Substitutions in a minibinder against a ChsH2 OB-fold domain protein

The target is a ChsH2 C-terminal OB-fold domain-containing protein from the Terrabacteria group, possibly represented here by a single domain. Its site consists of several strands and the surrounding loops and short helices.

Target sequence: MSRSAEENIIYEGRIRMPYTWAAGETSSYFLTQLRDHAKLWGTRCSACQMIFIPPRKNCPRCVTADTNWVELPSRGVLQTYTVINFSEPLLQPSEPPYIYGIVKLDGADTGLTHFLGEVDPEKLRTGMRMEAVFKKKEERCGRITDLLYFRPEGGSGL

Starting binder, 63 residues: GVYIFDTKQEAIDKMESEMSGEDITYMDDPEDDLVIAADLKLGLMFLIMKRNGKFYLFINEAH

All structures and outcomes here come from computational prediction, and none has been measured.

Trial 1 changes binder Asp32 to Ser, which is predicted to bind worse than the starting design. Asp32 lies in a loop and forms a salt bridge with target Arg143. Serine is shorter and uncharged and makes no steady target contact, so the lost charge pairing is a likely cause.

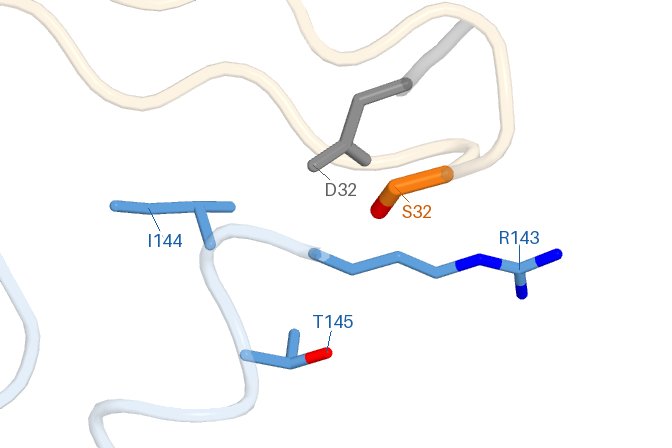
Asp32 to Ser near target Arg143, Ile144 and Thr145, with the old side chain gray, the new one orange and target residues blue. Here and below, any dashes link polar atoms that lie close in one sampled model; the description keeps to bonds found in a majority of the models.

Trial 2 combines Ala37 to His with Asn52 to Gln, and predicted affinity decreases. Position 37, in strand 3, only grazes target Thr113 with either side chain. Loop position 52 trades a marginal contact with target Leu90 for one with Gln92. These contacts explain little, and neither substitution can be singled out.

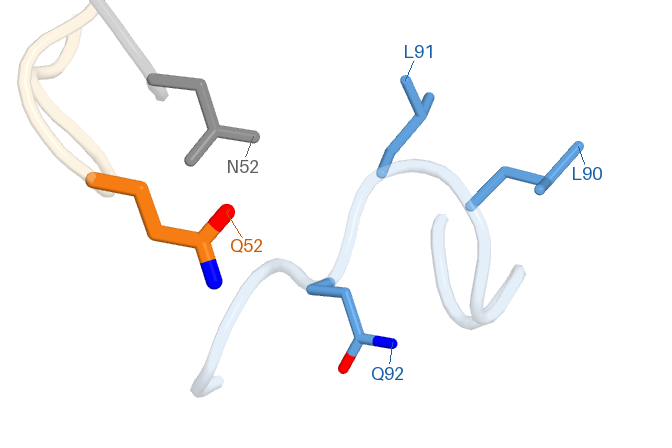
Asn52 to Gln near target Leu90, Leu91 and Gln92.

Trial 3, Asp32 to Gln with Glu61 to Asp, is predicted to bind more weakly. Gln32 rests against target Arg143 and hydrogen bonds to Thr145, but cannot form the salt bridge. Asp61 keeps the backbone hydrogen bond from strand 5 to target Thr82. The binder also shifts, and its Met27 leaves target Phe30. The lost charge may matter again, though it is not isolated here.

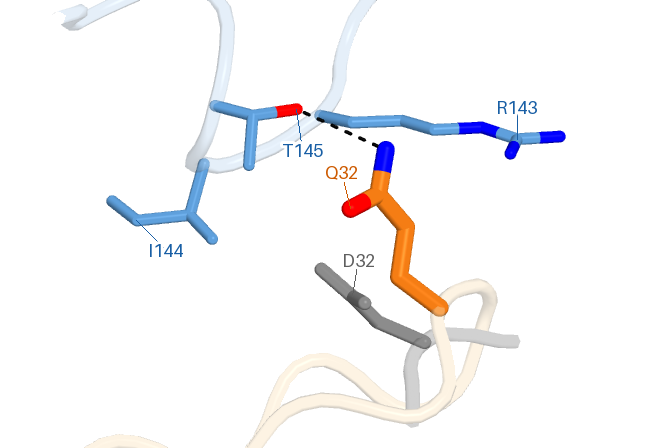
Asp32 to Gln near target Arg143, Ile144 and Thr145.

In trial 4, Met27 to Asn is predicted to be damaging. From strand 2, methionine reaches target Phe30 and Pro54, whereas the shorter, polar asparagine lies against Trp21 instead. The binder moves, and its Phe58 loses target Leu91. This suggests that the nonpolar patch needs a long hydrophobic side chain.

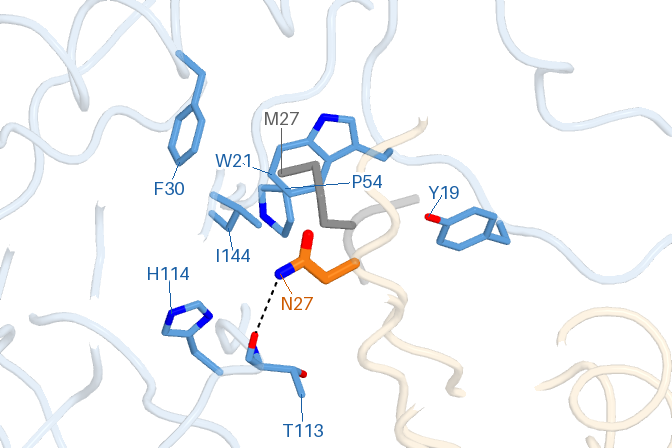
Met27 to Asn near target Trp21, Phe30 and Pro54.

In trial 5, Thr25 to Asn is predicted to be advantageous. Threonine, also in strand 2, simply rests against target Pro54 and Arg56. Asparagine hydrogen bonds to Arg56 and to the backbone of Ile53 and Pro54, probably because its amide reaches farther and can both donate and accept. This becomes the best design so far and the basis for subsequent substitutions.

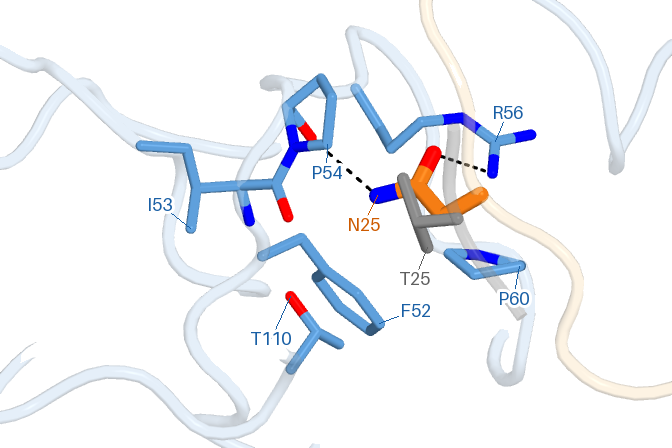
Thr25 to Asn near target Ile53, Pro54 and Arg56.

Trial 6 changes Tyr26 to Arg, and the design is predicted to bind worse. Both side chains only brush the target around Tyr19, Trp21 and Pro54. The effect may be indirect, since neighboring Asn25 loses its bond to the target's Pro54 backbone and gains one to Gly111.

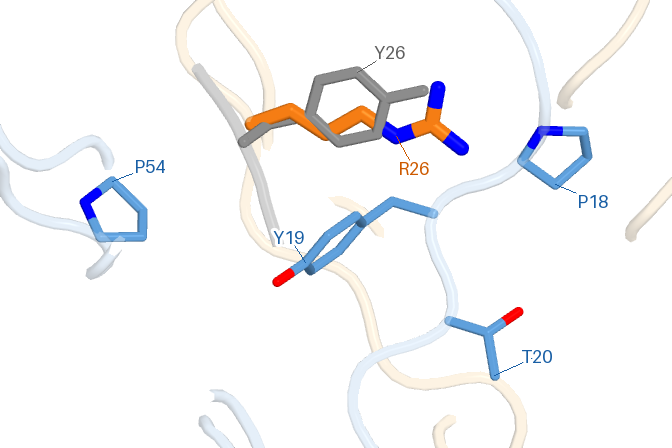
Tyr26 to Arg near target Tyr19, Thr20 and Pro54.

Trial 7 pairs Leu40 to Gln with Glu61 to Lys, and predicted affinity increases. In its loop, Gln40 keeps leucine's contact with target Ile102 and adds a hydrogen bond to Gln79. Lys61 reverses a charge but retains the backbone bond to target Thr82. The new hydrogen bond is a plausible contributor, although the credit cannot be divided. Both substitutions are carried forward with Asn25.

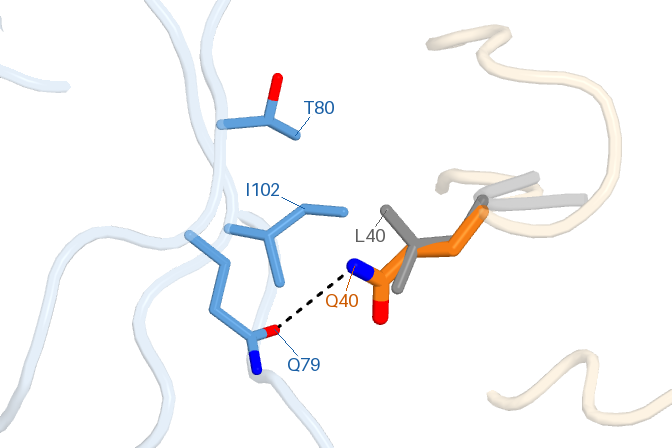
Leu40 to Gln near target Gln79, Thr80 and Ile102.

Trial 8, Met27 to Gln with Met49 to Ile, is predicted to bind far more weakly than the best design so far. Gln27 gives up target Phe30, Leu31 and Pro54 for contact with Ile144 and a hydrogen bond to the Thr113 backbone. Ile49, in strand 4, lies against target Tyr98 as methionine does. The binder shifts, and Asn25 loses its bonds to the target backbone.

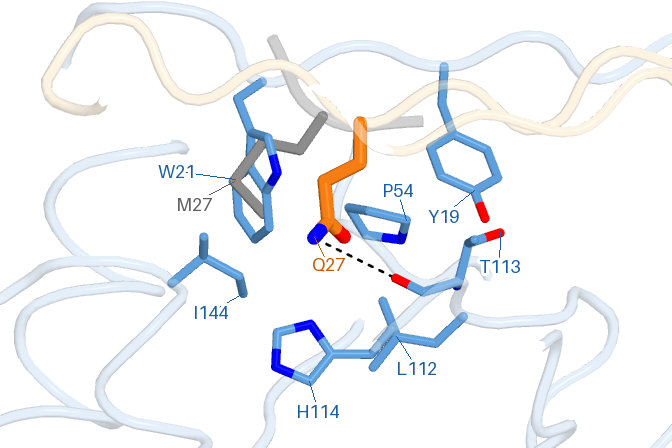
Met27 to Gln near target Pro54, Thr113 and Ile144.

Trial 9 makes Met27 to Gln alone, and predicted affinity falls sharply. The same contacts are exchanged at position 27 and the binder again shifts, so this substitution suffices for a large loss. Glutamine is close to methionine in length, which points to polarity as the problem.

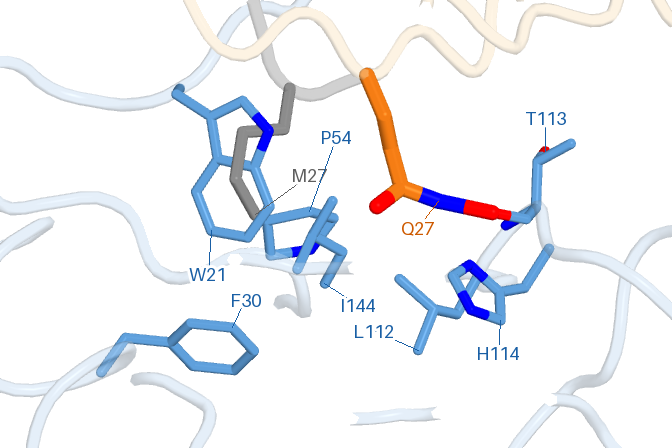
Met27 to Gln near target Phe30, Pro54, Thr113 and Ile144.

Trial 10 applies Tyr26 to Arg to the best design so far, and it is predicted to bind worse. Direct contact stays marginal, but Asn25 again exchanges target Pro54 for Gly111, and binder Gln40 loses its bond to target Gln79. Tyrosine may help to seat strand 2, though its own contacts do not explain the result.

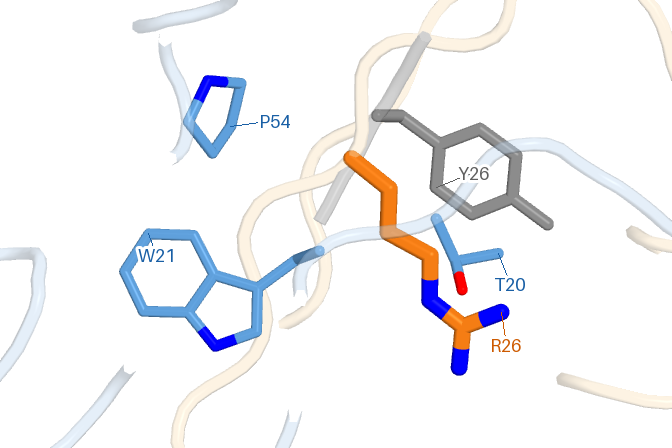
Tyr26 to Arg near target Thr20, Trp21 and Pro54.

In trial 11, Met49 to Ile is predicted to be tolerated, with essentially no change. Either hydrophobic side chain sits against target Tyr98, consistent with Gln27 causing the loss in trial 8. The best design so far keeps Met49.

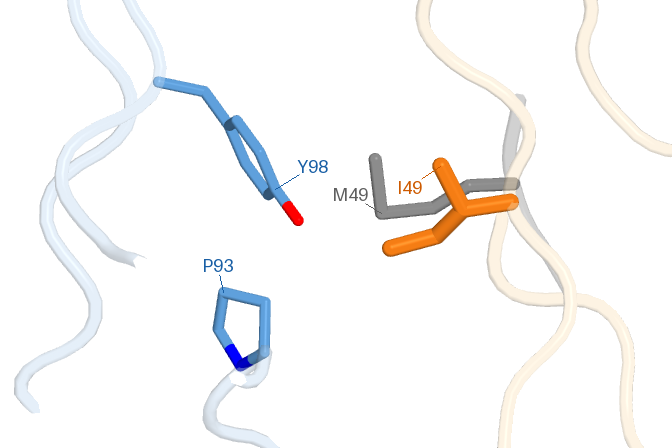
Met49 to Ile near target Pro93 and Tyr98.

Trial 12 combines Tyr26 to Arg with Met27 to Gln and is predicted to be highly damaging. Arg26 only skims target Tyr19 and Thr20, while Gln27 again leaves the Phe30 patch for Thr113 and Ile144. Each substitution is unfavorable alone, and new hydrogen bonds from Asn25 to target Gly111 and Thr113 do not rescue the pair.

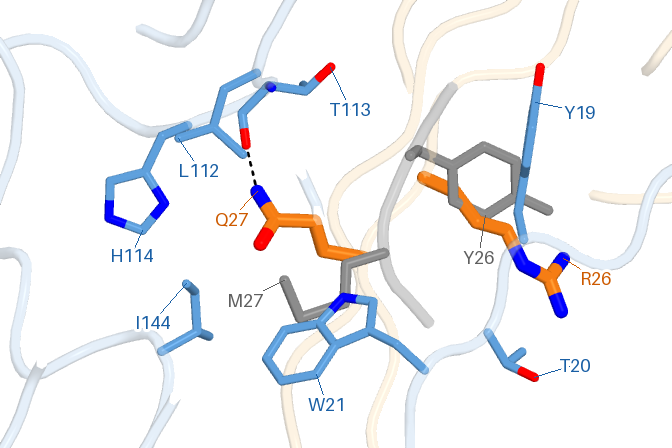
Tyr26 to Arg and Met27 to Gln near target Tyr19, Thr20, Thr113 and Ile144.

Trial 13 makes Asp32 to Gln alone, which is predicted to bind far worse. In the best design so far, Asp32 lies against target Arg143 without a steady salt bridge. Glutamine keeps that contact and adds a hydrogen bond to target Thr145, but binder Asp29 loses target Leu31. A negative charge near the arginine may be useful even without a fixed pairing.

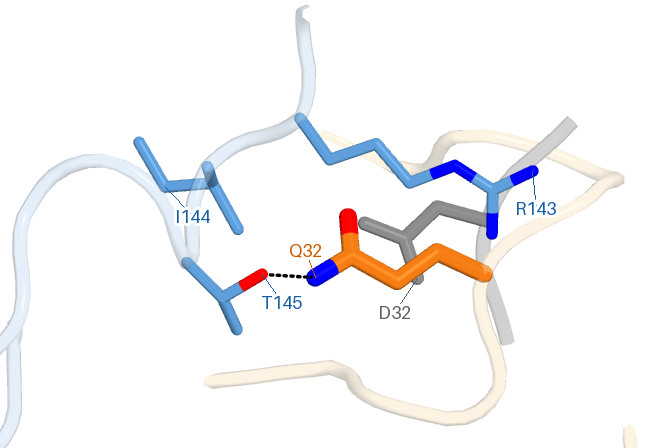
Asp32 to Gln near target Arg143, Ile144 and Thr145.

With Asp32 to Trp in trial 14, predicted affinity decreases steeply. The large ring contacts target Leu31 and Ile144 as well as Arg143, but binder Met27 loses Leu31 and Asn25 loses its backbone partners Ile53 and Pro54. Small, polar and aromatic replacements all fare worse, and their shared lack of negative charge is a likely reason.

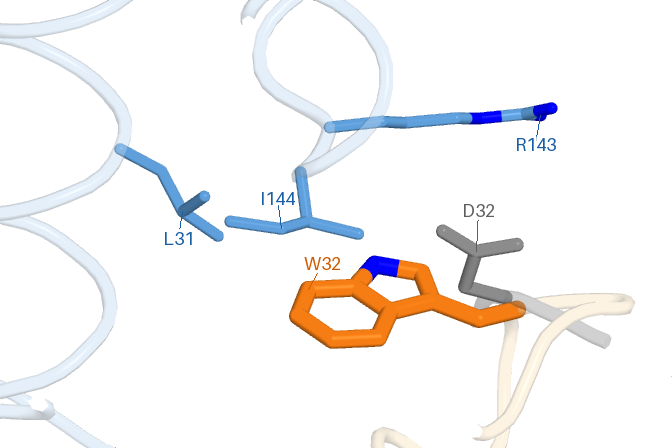
Asp32 to Trp near target Leu31, Arg143 and Ile144.

Trial 15, Asn25 to Thr with Met27 to Glu, is predicted to bind much more weakly. Position 25 trades its bonds to target Ile53, Pro54 and Arg56 for one to Thr113. Glu27 leaves the Phe30 patch to touch target Leu112 and bond to the Thr113 backbone, and the binder shifts. Both substitutions probably contribute, as one undoes an earlier gain and the other puts a charge where neutral polar residues already fare poorly.

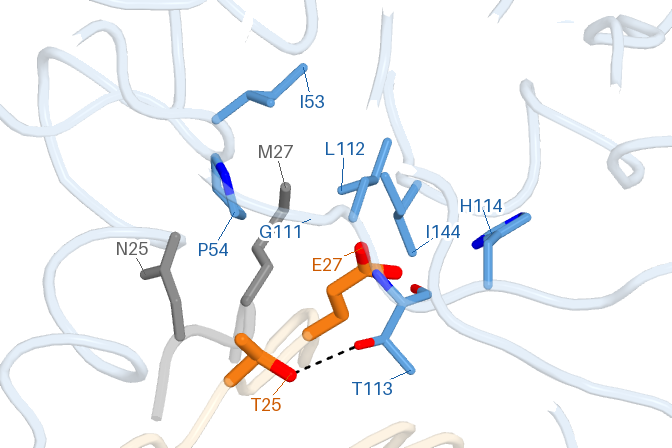
Asn25 to Thr and Met27 to Glu near target Ile53, Pro54, Leu112 and Thr113.

In trial 16, Leu47 to His is predicted to be very damaging. Leucine projects from strand 4 onto target Tyr100 and Phe115. Histidine hydrogen bonds to Tyr100 and touches Tyr98 but loses Phe115. The binder moves, and its Phe58 parts from target Ile84. A polar ring appears to fit this aromatic surface less well than an aliphatic side chain.

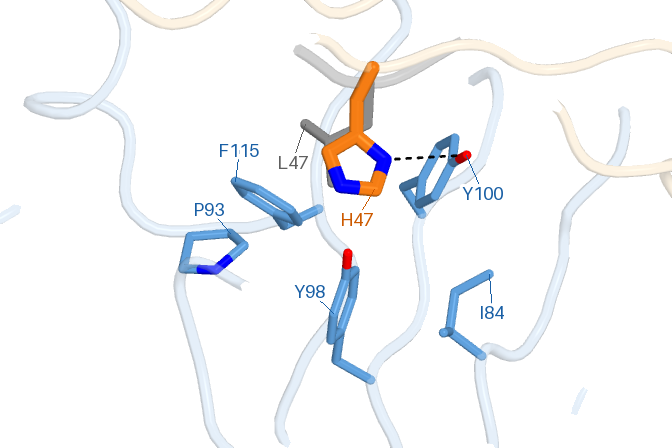
Leu47 to His near target Ile84, Tyr98, Tyr100 and Phe115.

Trial 17 changes Pro30 to Ala, and the design is predicted to bind far worse. Neither residue makes steady target contact from this loop, yet nearby Asn25, Met27 and Asp29 all change contacts. Proline restricts backbone motion, so it may hold the loop that follows strand 2 in a favorable shape.

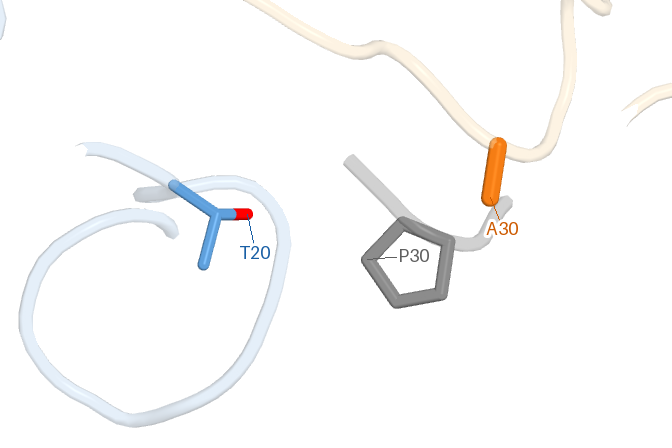
Pro30 to Ala near target Thr20.

In trial 18, Lys8 to Tyr is predicted to bind more tightly and is kept. This position in helix 1 has no steady target contact with either side chain, so direct contacts do not explain the gain. The binder shifts, bringing its Tyr26 against target Thr20. Asn25 leaves the target's Ile53 and Pro54 backbone to bond with Gly111 and touch Ile102, showing that its earlier partners are not indispensable.

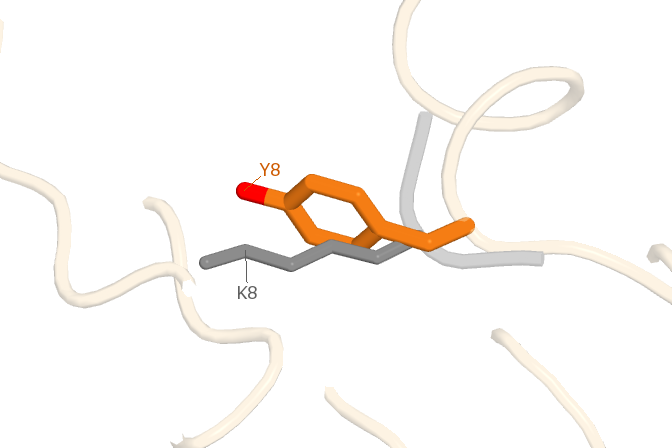
Lys8 to Tyr, with no target residue close enough to be drawn.

The best design overall carries Lys8 to Tyr, Thr25 to Asn, Leu40 to Gln and Glu61 to Lys. It is predicted to bind far better than the starting design, and its modelled interface is confident.

Final binder: GVYIFDTYQEAIDKMESEMSGEDINYMDDPEDDLVIAADQKLGLMFLIMKRNGKFYLFINKAH

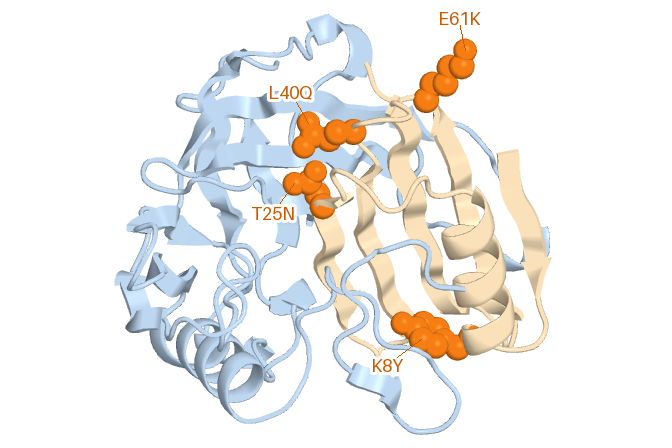
The final complex, with the target pale blue, the binder pale orange and side chains that differ from the start shown as orange spheres.

Against this target, the predictions favor a hydrophobic sheet face with polar edges. Binder Met27 covers target Trp21, Phe30, Pro54, Leu112 and Ile144, and Leu47 covers Ile84, Tyr100 and Phe115. Both positions call for nonpolar side chains, while position 49 accepts methionine or isoleucine against target Tyr98. Binder Leu34, Ile36, Met45 and Phe58 extend this face, and Lys61 and His63 form backbone hydrogen bonds with target Thr80 to Thr82, although their individual contributions are untested.

At the edges, the predictions favor Asn25 for hydrogen bonding and Asp32 beside target Arg143, which forms salt bridges with binder Asp29 and Glu31 in the final model. They also favor Tyr8, Tyr26 and Pro30, perhaps for indirect structural reasons, and Gln40 with Lys61 as a pair. They weigh against removing the charge at 32, placing arginine at 26, loosening the loop at 30, or making 27 or 47 polar, even when the replacement gains a hydrogen bond.